User: The target is a PadR family transcriptional regulator from Bacillota, and the binder is an 84-residue minibinder. How does the starting design sit on it?

Target: MTFQIQSQILEFCVLSIVSKGDVYGYQLTQRLQEAMTLSESTLYPVLRRLSAGGYLSTYDKNFDGRNRRYYRLTPMGRARLQGDLKMWKEYVLGVEKIIGGDER

Starting design: MSLVERLERVARRVTRYARERGLEELAELGDSLQMAAEFLEEEGELPDGEFTEMALEFARRRIGEARSIEEAMELLERFLEENQ

Predicted structure:
Amino acid sequence: MTFQIQSQILEFCVLSIVSKGDVYGYQLTQRLQEAMTLSESTLYPVLRRLSAGGYLSTYDKNFDGRNRRYYRLTPMGRARLQGDLKMWKEYVLGVEKIIGGDER
Amino acid sequence: MSLVERLERVARRVTRYARERGLEELAELGDSLQMAAEFLEEEGELPDGEFTEMALEFARRRIGEARSIEEAMELLERFLEENQ
Repeated sequence: MTFQIQSQILEFCVLSIVSKGDVYGYQLTQRLQEAMTLSESTLYPVLRRLSAGGYLSTYDKNFDGRNRRYYRLTPMGRARLQGDLKMWKEYVLGVEKIIGGDER
Repeated sequence: MSLVERLERVARRVTRYARERGLEELAELGDSLQMAAEFLEEEGELPDGEFTEMALEFARRRIGEARSIEEAMELLERFLEENQ
């Protein structure tokens, strides 16, 4: 896997997580680290790109003096996610044909 | 005040200052500091060193040289006081 492929996969994963409910930065990091090896420094540029591109928006929520910055999926982000899911399914099917061996 | 409280306060003030003036890079530093505060609260420690270096690099370009998040916060606090 190249670095560019990993970055596109991270963007797709972030959009998918946020599509299931607004999350704050720490929450999002934890969800990704449960499924894959990654550093916080790898995730932050992805969040910045997705926010700057209009696929995510943010808002702050204060509770008992604590601030949390939540990420929310925009309509544009939802459309991008649908396309990404289709491309991912096609990619996985191709890889599975090569490595799975139980093909026919 | 605790380190988490100080970090959150600085992040919030930096973000507000930057957004009011359209300073995108400074707003990004505010975002970085907010994420660091969330990590420190939940884990008891700051995010990894590469994340810290990114935040310090943003601070160097805008405010002044800092070798730690704590030094960066001190510079930002002074900057905010002087530019209120």

Reply: The binder's second helix lies across the target's Y24, G25 and Y26 and the strand running from R66 to R69. Its first helix also reaches the target's R66 and R69, while its third covers the target helix bearing E40, S41 and Y44. All structures and outcomes here are computed, with each verdict resting on a prediction of the interface rather than an experiment.

User: What happens in a candidate with E5N and E38V?

Reply: It is a large predicted loss. The binder's E5 forms a salt bridge with target R66, and its E38 hydrogen-bonds to the backbone of target G25, Y26 and R69. Asparagine lacks the charge and valine cannot make those bonds. No reliable pose emerges, so the new contacts are unknown.

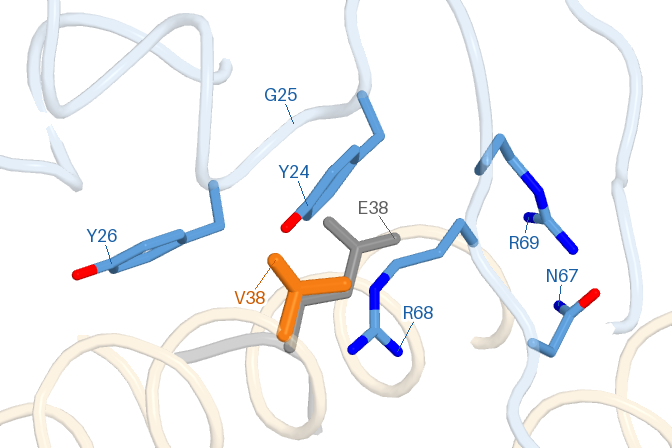
E38V laid onto the earlier design's pose near target Y24, G25, Y26 and R69, with the old side chain gray, the new one orange and target residues blue. Each close-up shows one of several predicted models, with close polar atoms joined by dashes; the description keeps to bonds found in a majority of the models.

User: And E8R with F51Y?

Reply: The predicted effect is strongly negative, with no dependable pose. The binder's E8 rests against target R66, where arginine would bring like charges together. Its F51 lies on target E40, S41 and Y44, possibly without room for a hydroxyl.

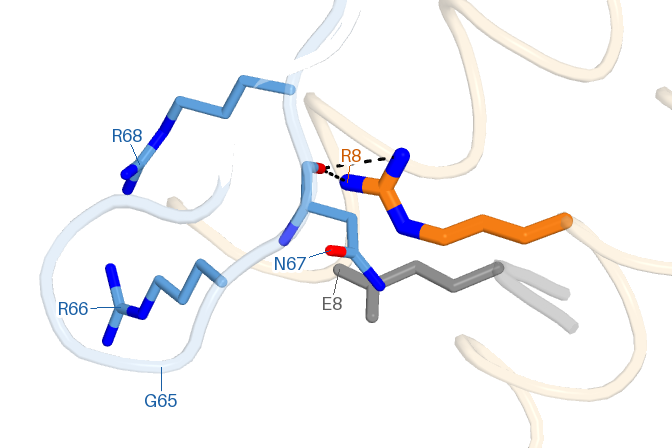
E8R beside target G65, R66, N67 and R68.

User: How do Q34E and E41L fare?

Reply: They give a large predicted loss and an uncertain placement. The binder's Q34 hydrogen-bonds to target N67, including its backbone, and glutamate loses the amide's ability to donate such bonds. Leucine at binder position 41 gives up the salt bridge to target R68.

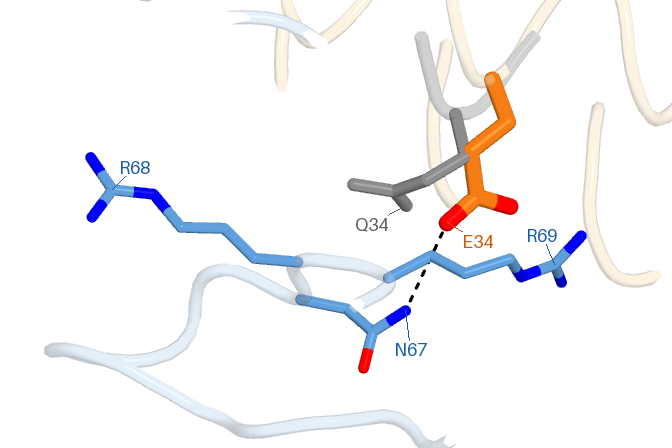
Q34E beside target N67, R68 and R69.

User: What about V4E, F39R and M54E?

Reply: Together their predicted effect is sharply negative. The binder's V4 touches target R66, F39 covers target Y26, T29 and E40, and M54 meets target S41, Y44 and P45. Placing charges at these nonpolar contacts is plausibly costly, though there is no trustworthy pose to check.

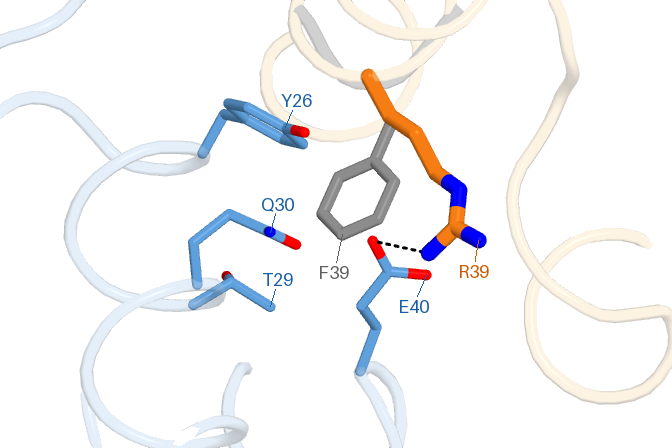
F39R among target Y26, T29, Q30 and E40.

User: What do E38A and E43K do?

Reply: A large predicted loss follows, and the binder finds no clear position. Alanine cannot reproduce E38's bonds to the target backbone, while lysine replaces a glutamate that hydrogen-bonds to target Y26. Their effects cannot be separated.

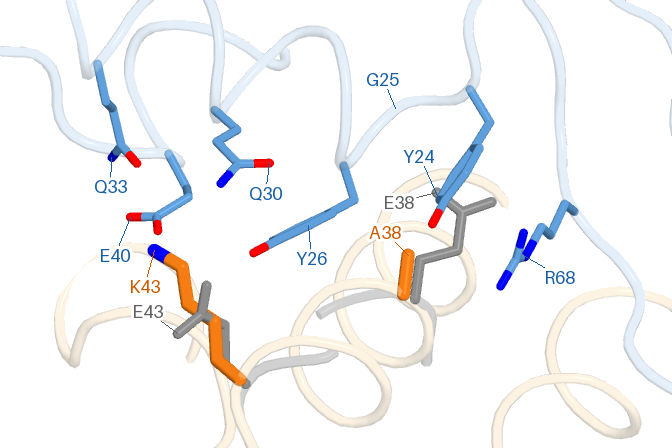
E38A and E43K near target Y24, G25, Y26, E40 and R68.

User: And E38M, E42K and F51Y together?

Reply: The predicted effect is heavily negative, without a credible pose. Methionine keeps E38's reach but lacks its carboxylate. The binder's E42 bonds to target Y24 and pairs with target R68, which would likely repel lysine. F51Y again accompanies other substitutions, so its share is unknown.

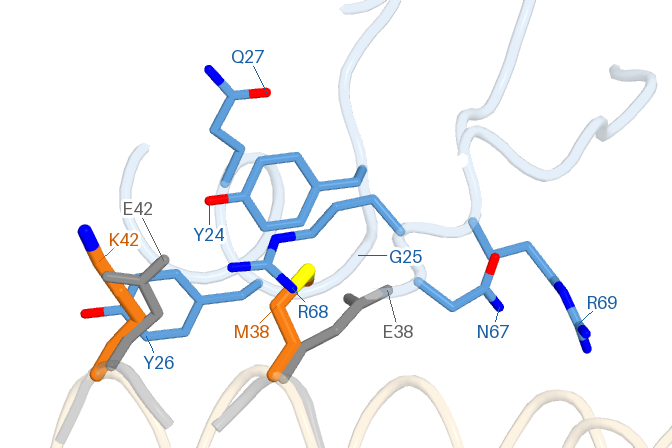
E38M and E42K laid onto the earlier design's pose near target Y24, Y26, R68 and R69.

User: How about V4A, E38D and E41D?

Reply: This is a predicted loss, though a less severe one, and the pose remains uncertain. Alanine offers target R66 less surface than valine. Both aspartates keep their charge, but at binder position 38 the shorter chain may not reach the target backbone.

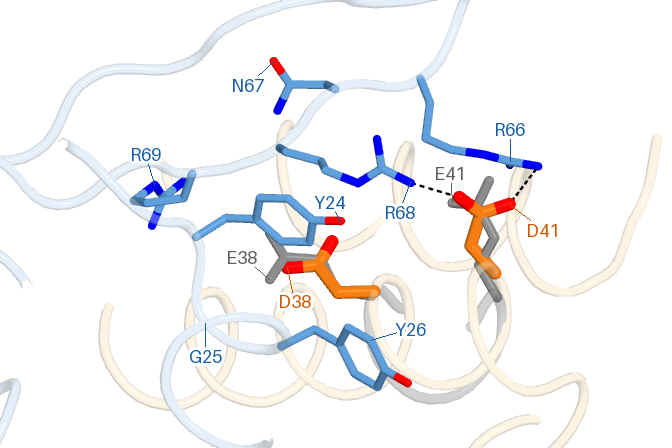
E38D and E41D near target G25, Y26, R66, R68 and R69.

User: What comes of E38Q with E43S?

Reply: The pair brings a large predicted loss, with no settled pose. Glutamine matches E38's size, but a neutral amide accepts backbone hydrogen bonds less strongly than a carboxylate. Serine at binder position 43 may also fall short of target Y26.

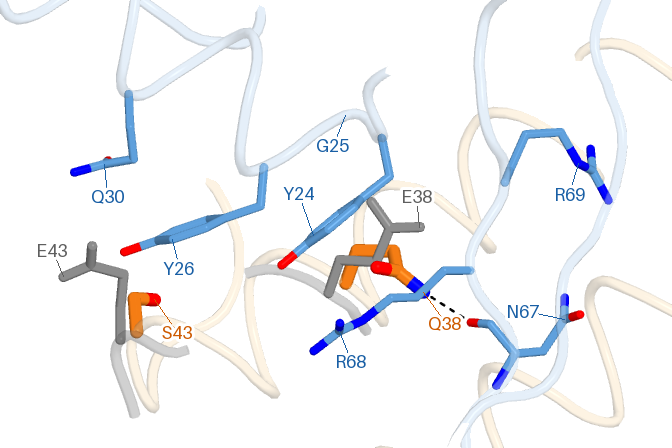
E38Q and E43S near target Y24, G25, Y26 and R68.

User: And E38W with F51L?

Reply: Their predicted effect is strongly negative, and the placement is unreliable. Tryptophan puts a bulky ring where the binder's E38 fits between target Y24 and R68. Leucine removes the aromatic surface that F51 presents to target Y44. The starting design is still the current lead.

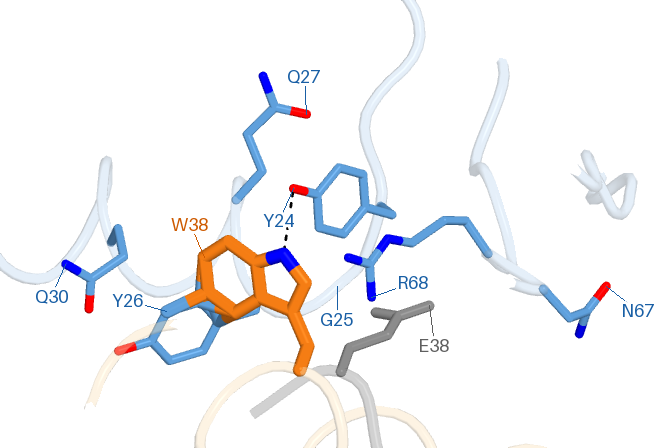
E38W near target Y24, G25, Y26 and R68.

User: What about E24R and S32A?

Reply: They yield a predicted gain, and this candidate becomes the current lead. The binder's S32 only grazes target Y44, whereas A32 sits against it. Alanine may suit both the aromatic ring and the binder's own helix. Neither residue at binder position 24 holds a consistent target contact here, although R24 could contribute indirectly.

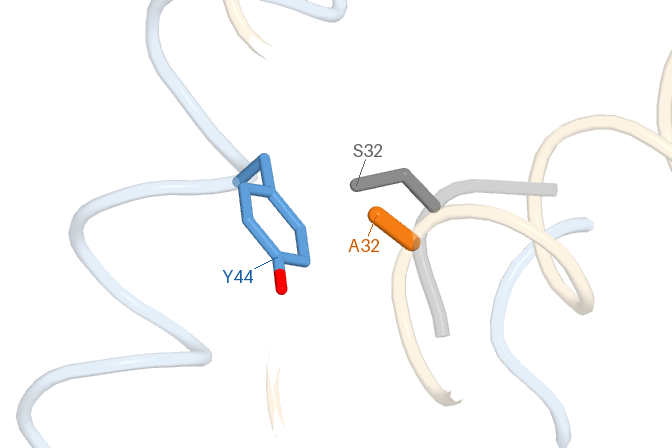
S32A beside target Y44.

User: What happens on adding E28D, E41D and F58M?

Reply: The predicted effect is positive, and all three carry forward. The binder's D28 keeps the backbone hydrogen bond to target Y44 and the salt bridge to target R48. In the previous lead, binder E41 pairs with target R66, while D41 pairs with both R66 and R68. The flexible M58 reaches target Y44, which F58 does not steadily touch, and binder E42 now packs against target R68. Any of these may help. E41D also appears in an earlier loss, so that result cannot simply be blamed on it.

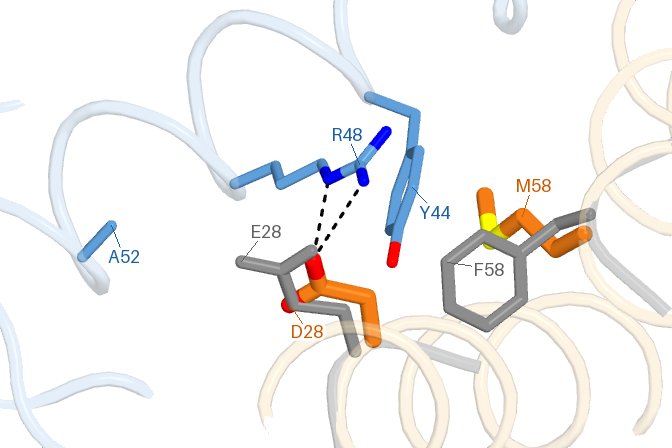
E28D and F58M near target Y44, R48 and A52.

User: How do D28E and E42G compare with the current lead?

Reply: They produce a predicted loss. Glutamate at binder position 28 makes the same contacts as aspartate. Glycine at 42, however, gives up the hydrogen bond to target Y24 and the salt bridge to target R68, and merely brushes target Y26. That makes E42G the likelier cause, though it is not tested alone. A contact that binder R24 makes with target A52 in the current lead also disappears.

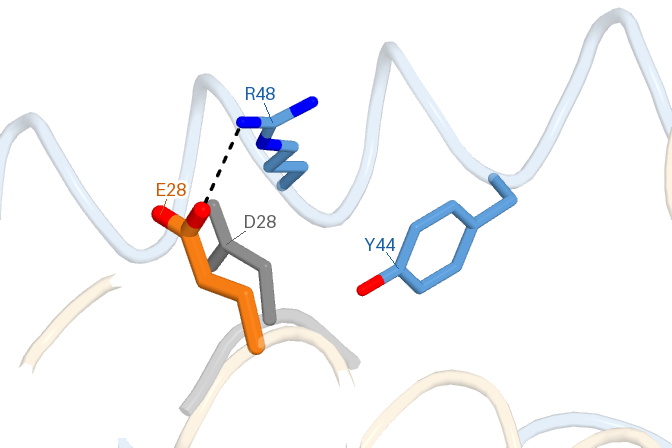
D28E beside target Y44 and R48.

User: And M35D with D48H?

Reply: The result is a large predicted loss, with no convincing pose. The binder's M35 lies against target G25, where aspartate would probably bury a charge. Histidine relieves the like-charge pairing of binder D48 with target E40, but may sacrifice its hydrogen bond to that residue's backbone.

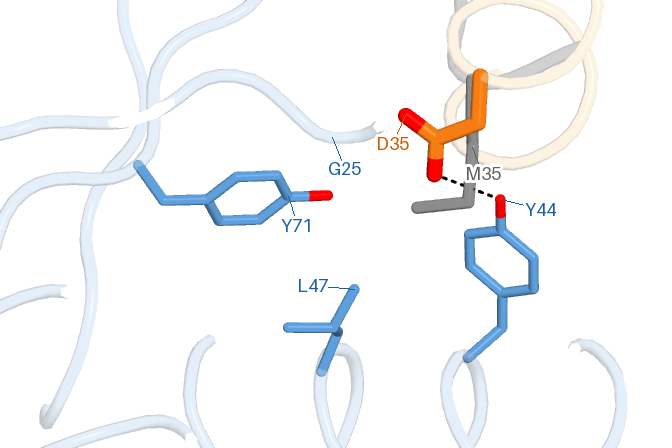
M35D among target G25, Y44, L47 and Y71.

User: What do S2Q, T15R and F51N do?

Reply: Their predicted effect is strongly negative. The binder's T15 hydrogen-bonds to target R69, whereas R15 sets a like charge beside it. Binder N51 still touches target E40 and Y44 but loses S41, and Q2 drops a faint contact with target R66. Binder E42 gains packing on target Y24, but binder R19 loses a bond to target T58, and R24 and D28 lose packing on target A52 and R48. Repulsion and the missing ring are both plausible causes.

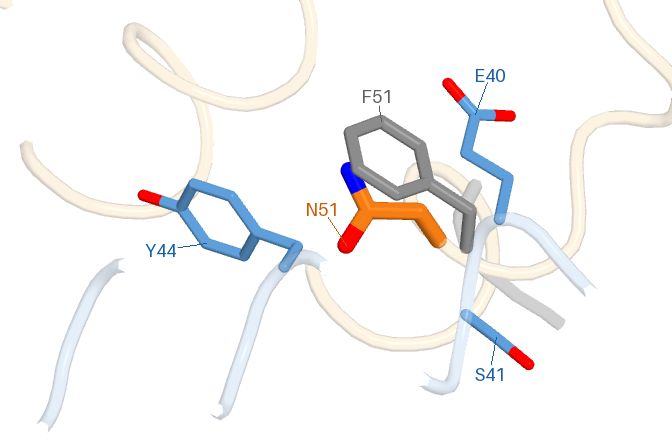
F51N beside target E40, S41 and Y44.

User: What about D31E and E43D?

Reply: These amount to a large predicted loss and leave the pose in doubt. The binder's D31 touches target Y44 and pairs with target R69, while its E43 bonds to target Y26. Both charges survive, which suggests that side-chain length matters at one or both positions.

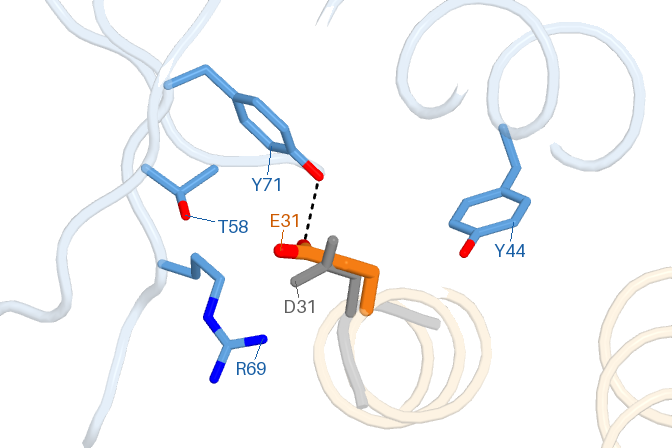
D31E among target Y44, T58, R69 and Y71.

User: And E43R with G49P?

Reply: This is a predicted gain, making a new current lead. The binder's R43 loses the hydrogen bond to target Y26 but stays against its ring and adds a salt bridge to target E40. Position 49 has no stable target contact before or after, but proline may stiffen the start of the third helix, and neighbouring binder D48 gains a backbone hydrogen bond to target E40. Neither substitution is isolated. The earlier loss with E43K also removes E38, so it says little against a positive charge here.

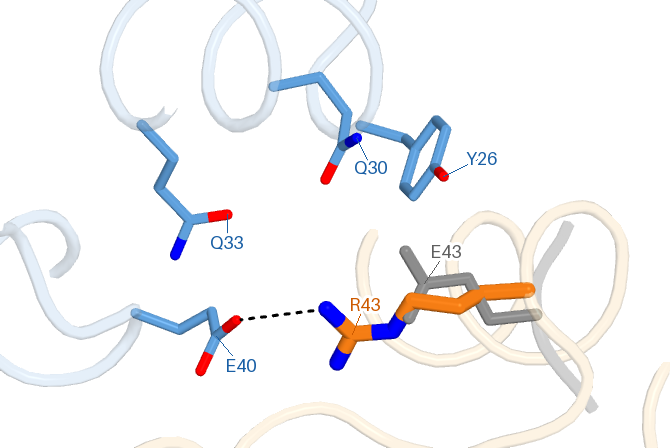
E43R near target Y26, Q30, Q33 and E40.

User: Which design is best overall?

Reply: The current lead, carrying E24R, E28D, S32A, E41D, E43R, G49P and F58M. It is a large predicted gain over the start, with a confidently modelled interface.

Final design: MSLVERLERVARRVTRYARERGLRELADLGDALQMAAEFLDERGELPDPEFTEMALEMARRRIGEARSIEEAMELLERFLEENQ

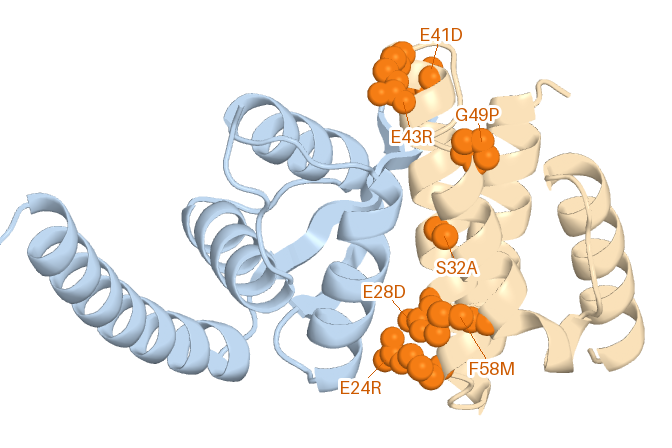
The final complex, with the target pale blue, the binder pale orange and side chains that differ from the start as orange spheres.

User: What does this target want from a binder?

Reply: The predictions favor glutamate at binder position 38, bonding to the backbone of target G25, Y26 and R69. Every candidate replacing it loses, though always alongside other substitutions. They also favor acids facing the target's arginines: D28 at R48, D31 at R69, D41 at R66 and R68, and E42 at R68. Binder Q34 and T15 supply neutral hydrogen bonds to target N67 and R69, and binder R43 complements target E40.

Nonpolar side chains suit the rest: binder M35 on target G25, F39 on target Y26, and A32, F51, M54 and M58 around target Y44. The predictions argue against positive charges facing the R66 to R69 strand, against charged or polar replacements in the nonpolar patch, and against assuming that aspartate and glutamate are interchangeable.